# Reading a Binding Site on an OmpR/PhoB-Type Domain

A glutamate stands out on this target: it is acidic, it lies close to a patch of greasy side chains, and an arginine of the antibody pairs with it. The target is an OmpR/PhoB-type domain-containing protein from Serratia, a family whose domains typically bind DNA in bacterial response regulators. The binder is an antibody Fv. Structures and binding effects alike are computed by a predictive model; none of them has been measured in a laboratory.

Target sequence: MDRKKLFGFWVEPDLQIDVKHNRIVRLSTDKPSANFSCAIVSLKEVTMAILTYLLKHAGDKYVSRQELLSEVIGKMNYSSSNQFLWQELKELKLKLALLGISEEIIITSRSKGISISRGDIKTLYY

Starting design, heavy and light chains: VH: EVQLVESGGGLVQPGGSLRLSCAASGFKGRPSSVHWVRQSPGKGLEWVARIIMQHEIIRYADSVKGRFTISADTSKNTAYLQMNSLRAEDTAIYYCSRRRNSFFTPKTYWGQGTLVTVSS VL: DIQMTQSPILLSASVGDRVTITCRASQDIYFVLAWYQQRTNGSPRLLIYSAFRLYSGVPSRFSGSRSGTDFTLTISSLQPEDEADYYCQQGLTAPLTFGAGTKVEIK

Structure prediction before any mutation:
């Protein structure tokens, strides 16, 4: 039943979230450059797990801080503290900014939890 | 075809109030954010406020905090800027800008602007 | 708040010239910078996002680059329709501040 293995996400037109290799790849745009390149950032496994959880479960909703602590961080044997969660969210925002993506796509609310400004994404499986 | 129309500008005395509207048409799906940007006569652009509509996450420039309130009505696809305690330095053309800023690639739209004049 | 210092204030050039406009951020904004064009009596128009990515429908003569906190907009061969004001804006975190602008004039 659950034999599919999450490979990652595709976000149109140029972003691949590669869960297996813990990286985000922003492919080259329609840039008329002789030196073609793409931007790649690597994430820690726990940071990628947080991102993945938000992409799967947040959308138009919030995921509570307690849910992230129990369903992601705690299951990976990290300290289930708000301080650790805050540090990992800060790291995620930095990695997104290195790709030229505003940190404000990670949405925080004191009362409601964490969300991600999400649009059309495609989940990729093996 | 996406269109943004600002309205509600006009002449007002210092200390007065105005409410600006930014109505959108031709948008498919959920809008993500609305920004207000103003431009004083003969001057550059100044970011004023932003709302992320589905999450109602709001930020203001320091120059307008406590005096301006941004809001949105997603059912009418319209954003608002309530401007209170207006000052002469608030005189500007006010643009709304909408971003369908889903996941890393912005689609950015601008209105034509509405003039606000604050004068005795 | 992140201040964006833009230069020059005024740039006068001939059709066909290569022109550059510079914007410096007061702190690291990584690649989260946009460039806008505003023609006389027009609304702003997005040219470049994420420091170097060309927005849809923008001519390829426009390009952007970054060196640390210094950002550059380049027009490789100035055209008559490029006469406009140009603004940078940091998009990393609110307030989403603009530079003061650069007026580009055709000689």
């Amino acid at each position: 039943m659950d034999r599919k293995k999450l490979f990652g996400f595709w976000v149109e037109p140029d972003l691949q979230i590669d869960v297996k290799h813990n990286r985000i790849v922003r492919l080259s745009t329609d840039k008329p450059s002789a030196n073609f390149s793409c931007a790649i950032v690597s994430l820690k496994e726990v940071t990628m797990a947080i991102l993945t959880y938000l992409l799967k479960h947040a959308g138009d909703k919030y995921v509570s801080r307690q849910e992230l602590l129990s369903e992601v961080i705690g299951k990976m044997n990290y300290s289930s503290s708000n301080q650790f969660l805050w540090q990992e969210l800060k790291e995620l925002k930095l990695k997104l900014a290195l790709l030229g993506i505003s940190e404000e796509i990670i949405i925080t609310s004191r009362s409601k939890g964490i969300s991600i400004s999400r649009g059309d994404i495609k989940t990729l499986y093996y | 075809e996406v269109q943004l129309v600002e309205s509600g500008g006009g002449l007002v005395q210092p200390g007065g109030s105005l409410r600006l509207s930014c109505a959108a048409s031709g948008f498919k799906g959920r809008p993500s954010s609305v920004h207000w940007v103003r431009q004083s006569p003969g001057k550059g652009l100044e970011w004023v406020a932003r709302i992320i509509m589905q999450h109602e996450i709001i930020r203001y420039a320091d120059s307008v905090k406590g005096r301006f309130t941004i809001s949105a009505d997603t059912s009418k696809n319209t954003a608002y800027l309530q401007m209170n305690s207006l000052r002469a330095e608030d005189t500007a053309i006010y643009y709304c800008s909408r971003r369908r800023n889903s996941f890393f690639t912005p689609k950015t739209y601008w209105g034509q602007g509405t003039l606000v004049t604050v004068s005795s | 708040d992140i201040q964006m210092t833009q230069s020059p204030i005024l740039l006068s050039a001939s059709v066909g010239d290569r022109v550059t406009i510079t914007c410096r951020a007061s702190q690291d904004i990584y690649f989260v910078l946009a460039w806008y064009q505003q023609r006389t009596n027009g609304s702003p128009r997005l040219l470049i996002y994420s420091a170097f990515r060309l927005y849809s429908g923008v001519p390829s003569r426009f390009s952007g680059s970054r060196s640390g906190t210094d950002f550059t907009l380049t027009i490789s061969s100035l055209q008559p329709e490029d006469e406009a004001d140009y603004y940078c804006q940091q998009g990393l975190t609110a307030p989403l501040t603009f530079g003061a602008g650069t007026k580009v004039e055709i000689k």

The glutamate is E104. Binder residues carry the prefix H: or L:, target residues carry none, and numbering simply runs along each chain. In the starting design H:R50 forms a salt bridge with E104, H:I52 and H:I57 rest against I107, and the light chain covers the helix around A97 and L98 and the G100–S102 loop. This design is the first reference.

## The Helix at A97 and the Strands Near P13

Problem: L:F31, in CDR-L1, lies against L98 and shares a backbone-to-backbone hydrogen bond with A97. What happens with L:F31→G?

Solution: The mutation is predicted to impair binding, so the reference stays. Only faint contact with A97 and G100 remains at this position. The H:R50 salt bridge with E104 and the L:T93 hydrogen bond to E103 are also gone. Glycine has no hydrophobic side chain to offer L98, which probably contributes.

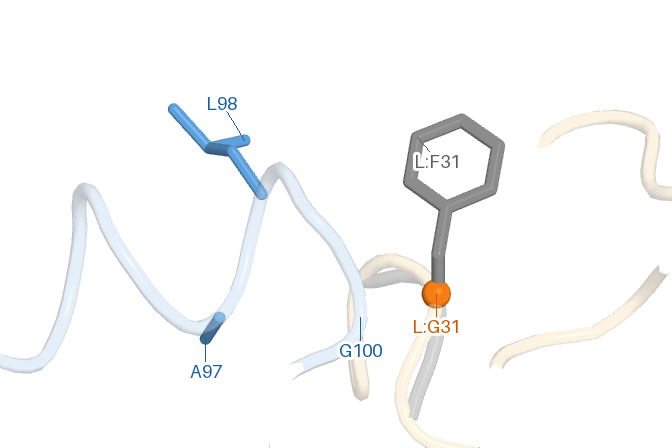
L:F31→G in close-up, with target residues A97, L98 and G100. In every panel, a dashed line is a polar contact in that particular model; the description keeps to bonds found in a majority of the models.

Problem: H:T105, in CDR-H3, touches P13. Can the loop do without this side chain, as in H:T105→G?

Solution: This candidate is less likely to bind, by the model, and is not kept. The P13 contact disappears, and so do the H:R30 salt bridge with D60 and the contact of H:I57 with I107. H:H55 now hydrogen-bonds to Y62 instead of S115. Glycine is more flexible than threonine, so a looser loop is one possible cause, though the contacts do not prove it.

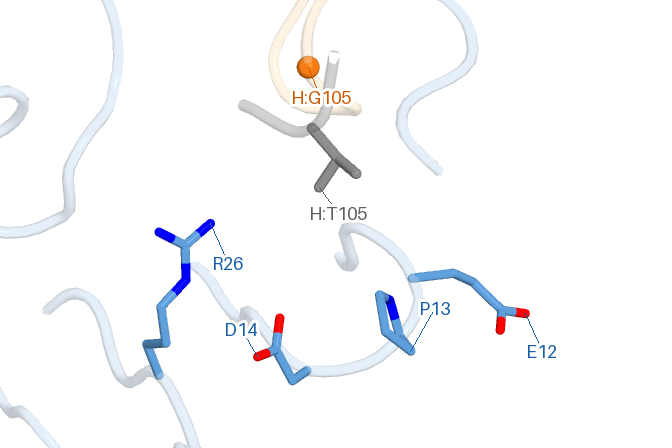
H:T105→G in close-up, with target residues E12, P13, D14 and R26.

Problem: H:F103, also in CDR-H3, leans on V11, I116, S117 and R118. Would a larger aromatic ring do more, as in H:F103→W?

Solution: Predicted binding is about unchanged, and the reference is retained. The tryptophan reaches more of the greasy surface, including I101, I105 and I121, and its side chain hydrogen-bonds to the backbone of S117. The added hydrophobic contact seems to bring little that the phenylalanine did not already supply.

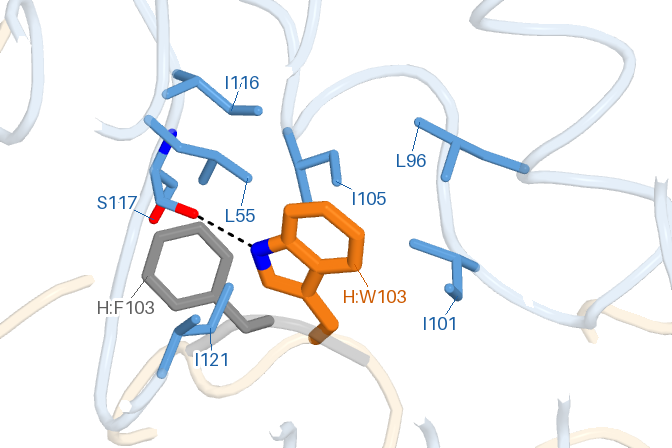
H:F103→W in close-up, with target residues I101, I105, I116, S117 and I121 among those drawn.

## The Charged Rim at D60 and D14

Problem: H:R30, in CDR-H1, forms a salt bridge with D60. What does H:R30→Q do, trading the charge for a neutral polar group?

Solution: The calculation finds it harmless, with no real gain, so the reference does not change. The glutamine makes no lasting contact with the target, and the salt bridge is lost. That suggests the pairing with D60 adds little to the predicted binding.

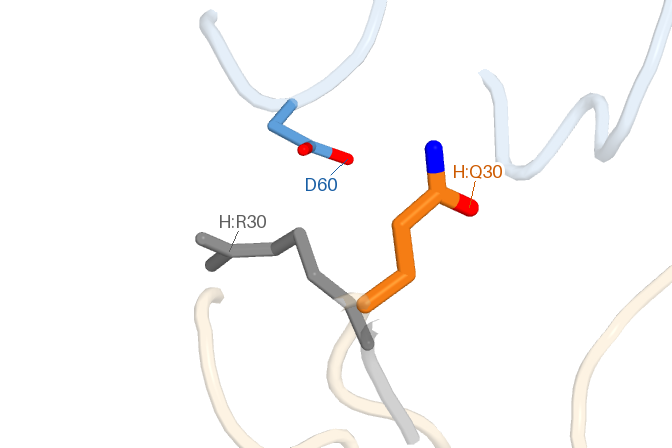
H:R30→Q in close-up, with target residue D60.

Problem: L:R53, in CDR-L2, forms a salt bridge with D14 and hydrogen-bonds to the backbone of L27, yet it also sits beside the like-charged R26. Does L:R53→K change the balance?

Solution: Hardly at all: the calculation neither favors nor disfavors it, and the reference remains. Lysine keeps the salt bridge, the hydrogen bond and the contact with R26. Since both side chains are long and positively charged, a similar result is unsurprising.

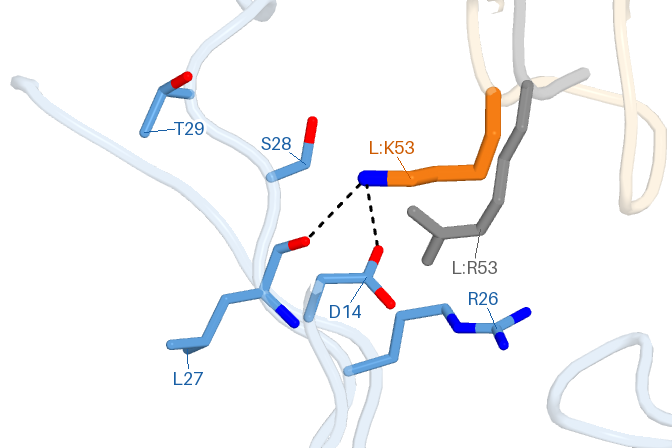
L:R53→K in close-up, with target residues D14, R26 and L27 among those drawn.

Problem: H:R30 faces D60 once more. What if its replacement is greasy, as in H:R30→I?

Solution: Predicted binding again stays about level, and the candidate is not adopted. Isoleucine finds no steady partner on the target. The contact between H:T105 and P13 vanishes too, at no visible cost, so losing that contact cannot by itself explain the result for H:T105→G. D60 appears to be an optional partner.

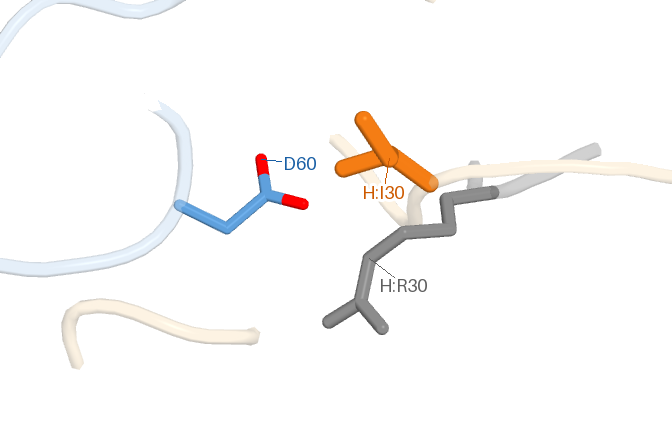
H:R30→I in close-up, with target residue D60.

## The Heavy CDR3 Tip and the G100–S102 Loop

Problem: At H:F103, the aromatic ring still covers V11, I116, S117 and R118. How much of it is needed, if H:F103→V leaves a small hydrophobic side chain?

Solution: By the model, this candidate is about as likely to bind as the reference, which stays in place. Valine keeps only the contact with S117. The wide aromatic surface therefore looks dispensable here.

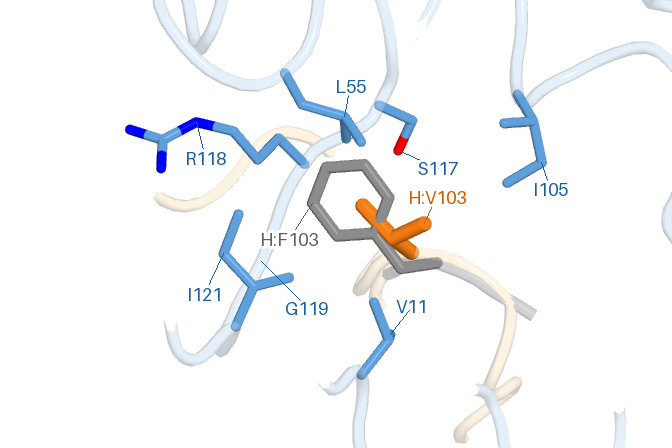
H:F103→V in close-up, with target residues V11, I105, S117 and R118 among those drawn.

Problem: L:V32, in CDR-L1, nestles against A97, G100, I101 and S102. Does L:V32→H suit this spot, with a larger, more polar ring?

Solution: The mutation is strongly disfavored by the calculation, and the reference is kept. The model does not settle on a reliable placement for the antibody, so no new contacts can be read. Histidine is bulkier and more polar than valine, and either property could be at fault.

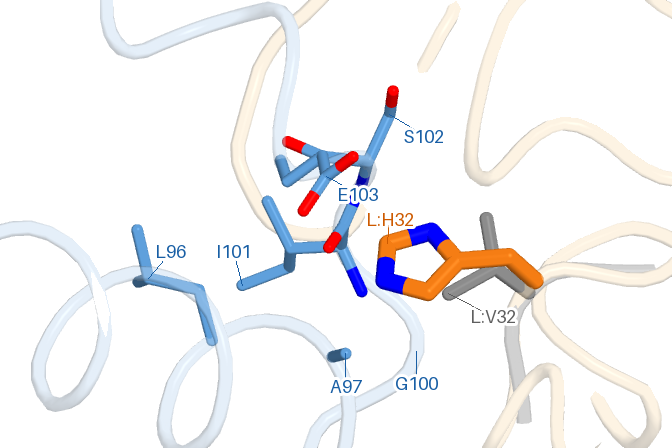
L:V32→H laid onto the earlier design's pose, with target residues A97, G100, I101 and S102 among those drawn.

Problem: H:F103 can also be stripped of its side chain altogether. What does H:F103→G leave behind?

Solution: It is predicted to be harmless, about level with the reference, which is not replaced. A backbone-to-backbone hydrogen bond with S117 is what remains. Together with the tryptophan and valine results, this suggests that the side chain here contributes little to predicted binding.

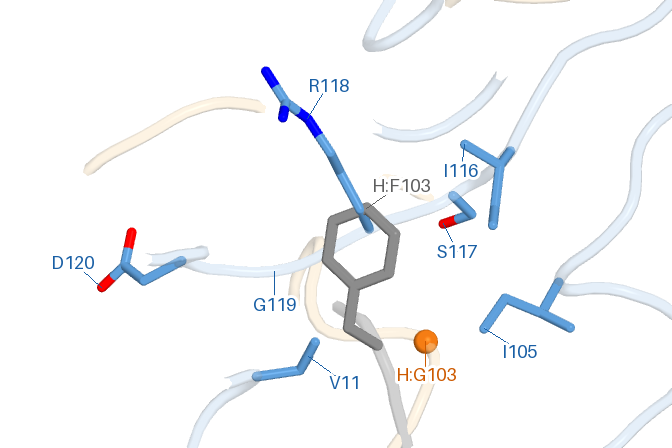
H:F103→G in close-up, with target residues V11, I116, S117 and R118 among those drawn.

Problem: H:S102, next door in CDR-H3, only grazes R118 and G119. What does H:S102→P do to the loop?

Solution: Predicted binding is improved, and this candidate becomes the new reference. The proline itself makes no steady contact with the target, so the contacts do not explain the gain. Proline is more rigid than serine, and a better-held loop is a reasonable guess, no more.

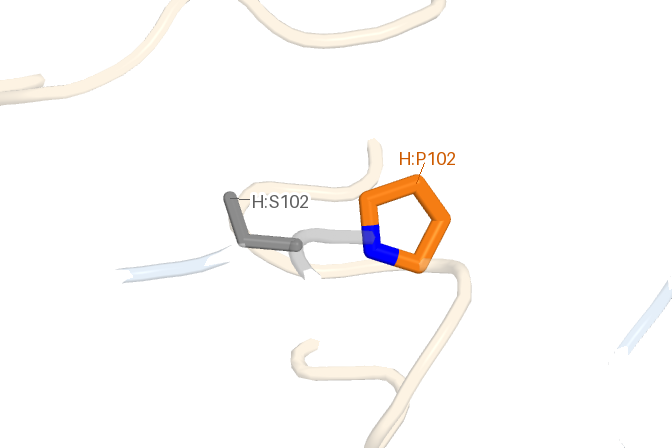
H:S102→P, with the old binder laid onto the new pose and no target residue close enough to be drawn.

## The Light Chain Around E103, A97 and R26

Problem: In the new reference, L:T93, in CDR-L3, lightly meets E103 and E104. Would a large aromatic side chain, L:T93→Y, be a better neighbor?

Solution: The model sees no clear difference, and the reference with H:P102 stands. Tyrosine lies firmly against both glutamates, and H:H55 gains a hydrogen bond to the backbone of G59. The extra contact may simply be worth little at this acidic spot.

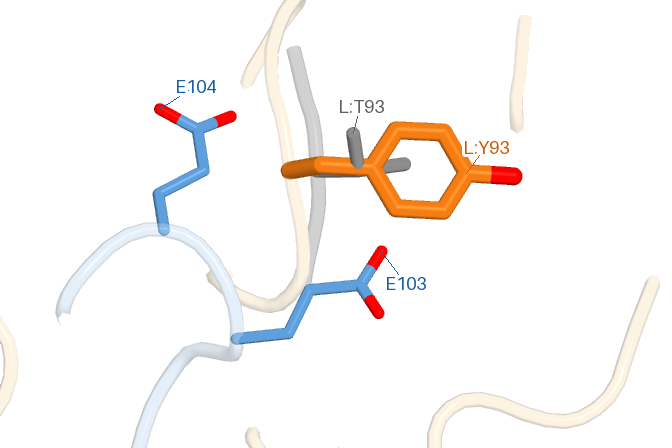
L:T93→Y in close-up, with target residues E103 and E104.

Problem: L:V32 still fills the space beside A97, G100, I101 and S102. Is a longer hydrophobic side chain accepted, as in L:V32→M?

Solution: Binding is predicted to be severely impaired, and the reference holds. As with histidine, no dependable pose emerges. Methionine is hydrophobic, so polarity cannot account for both failures; excess size is the simpler inference.

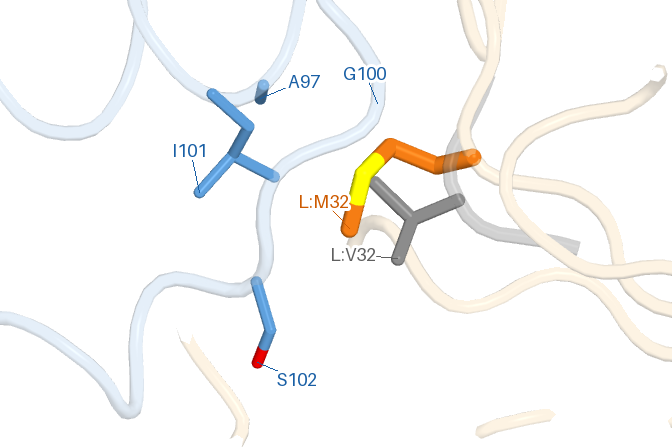
L:V32→M in close-up, with target residues A97, G100, I101 and S102.

Problem: L:F31 rests on L98. Can a branched, non-aromatic side chain stand in for it, as in L:F31→I?

Solution: Yes, with predicted binding about the same, though the reference is not displaced. Isoleucine touches L98, L99 and G100, and L:L92 gains a backbone-to-backbone hydrogen bond with E103. In CDR-H3, H:P102 now meets S117, while H:F103 takes over the I101 contact from H:F104. Set against the glycine result, this suggests that the position needs hydrophobic bulk more than an aromatic ring.

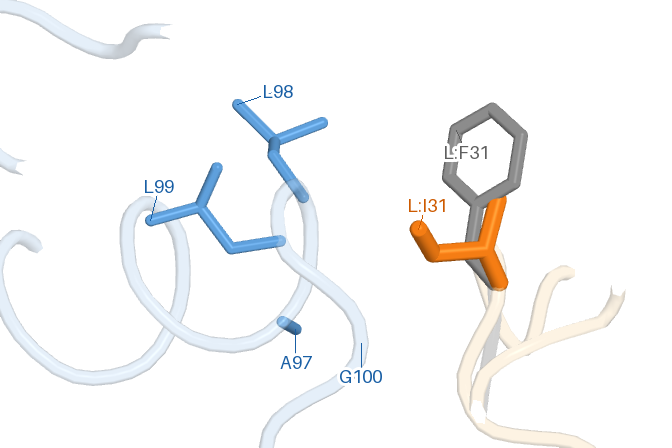
L:F31→I in close-up, with target residues A97, L98, L99 and G100.

Problem: L:R53 now lies along R26, positive beside positive, with no salt bridge to D14. Does L:R53→M help by removing the charge?

Solution: It is predicted to be neither helpful nor harmful, and the reference carries on. Methionine touches D14 and R26, and L:Y49 gains a hydrogen bond to D14. A positive charge seems unnecessary here.

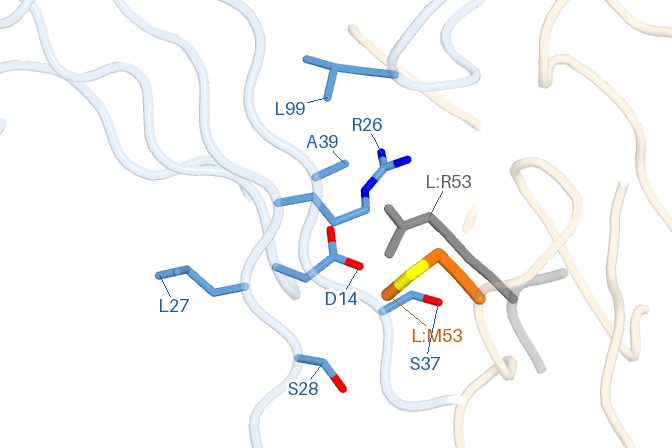
L:R53→M in close-up, with target residues D14, R26, L27 and S28 among those drawn.

## The Two CDR3 Loops

Problem: H:F103 currently sits against I105 and S117. What does a long, positively charged side chain do there, as in H:F103→R?

Solution: This candidate is far less likely to bind, by the model, and the reference survives. The arginine only skims G119 and D120. H:R50 now touches E104, but the backbone hydrogen bonds from L:G91 and L:L92 to S102, and from L:A94 to E104, are lost. Tryptophan, valine and glycine were all tolerated in the earlier reference, so the added charge, more than the missing ring, is the likely problem.

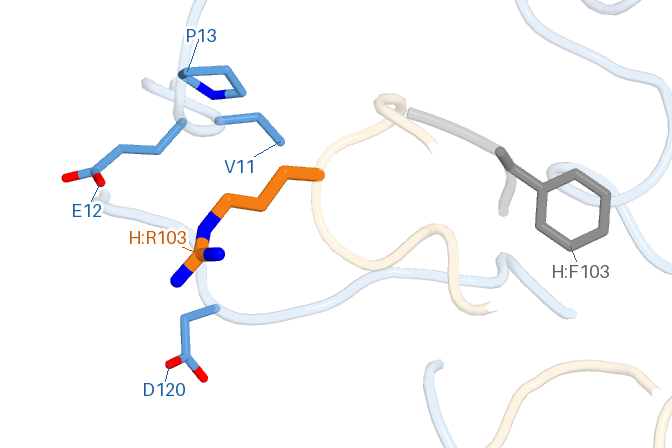
H:F103→R, with the old binder laid onto the new pose and target residues V11, E12, P13 and D120.

Problem: L:G91, in CDR-L3, uses its backbone to hydrogen-bond to S102 but has no side chain to offer. What does L:G91→Y add?

Solution: The mutation is favored by the calculation, and the candidate becomes the reference. The backbone bond to S102 stays, and the tyrosine side chain adds a hydrogen bond to the backbone of G100. L:L92 also gains a backbone-to-backbone bond with E103. A polar aromatic side chain plausibly helps by filling space that glycine left empty.

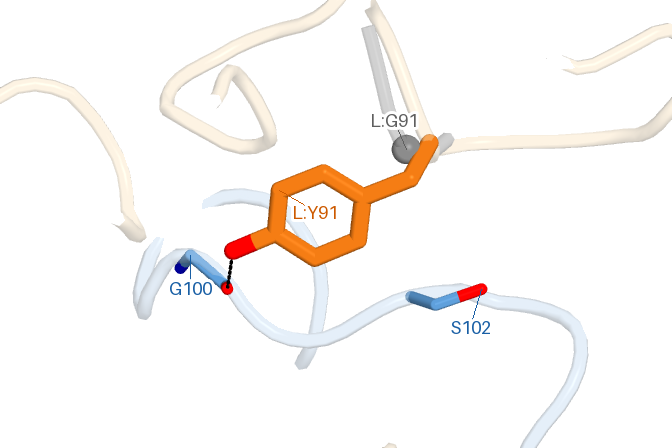
L:G91→Y in close-up, with target residues G100 and S102.

## What This Target Wants From a Binder

The overall best design is the starting antibody with H:S102→P + L:G91→Y, and its binding is predicted to be far better than the start.

Final design, heavy and light chains: VH: EVQLVESGGGLVQPGGSLRLSCAASGFKGRPSSVHWVRQSPGKGLEWVARIIMQHEIIRYADSVKGRFTISADTSKNTAYLQMNSLRAEDTAIYYCSRRRNPFFTPKTYWGQGTLVTVSS VL: DIQMTQSPILLSASVGDRVTITCRASQDIYFVLAWYQQRTNGSPRLLIYSAFRLYSGVPSRFSGSRSGTDFTLTISSLQPEDEADYYCQQYLTAPLTFGAGTKVEIK

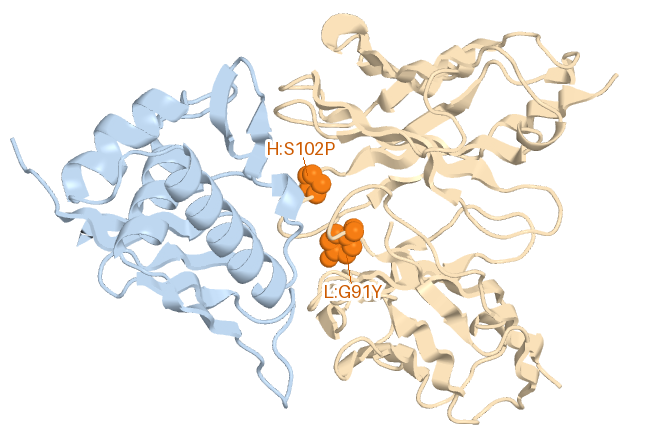
The whole final complex, with the target pale blue, the binder pale orange and the changed side chains as orange spheres.

The predictions favor a compact hydrophobic side chain at L:32, where valine fits against A97 and the G100–S102 loop and both larger replacements fail badly. At L:31 they favor hydrophobic bulk against L98: phenylalanine or isoleucine, not glycine. At L:91, tyrosine is preferred to glycine, with its side chain bonding to the backbone of G100.

In CDR-H3, proline is favored at H:102 for reasons the contacts leave open, and threonine is preferred to glycine at H:105. H:103 accepts neutral side chains of very different sizes, but arginine is best avoided.

Other positions leave more freedom. H:30 can lose its charge, L:53 can be arginine, lysine or methionine, and L:93 can be threonine or tyrosine, all with little predicted effect. H:R50 with E104, H:H55 with Y62 and S115, and H:I52 and H:I57 with I107 persist in the final model. None of these four was mutated, so keeping them is the cautious choice, not a tested rule.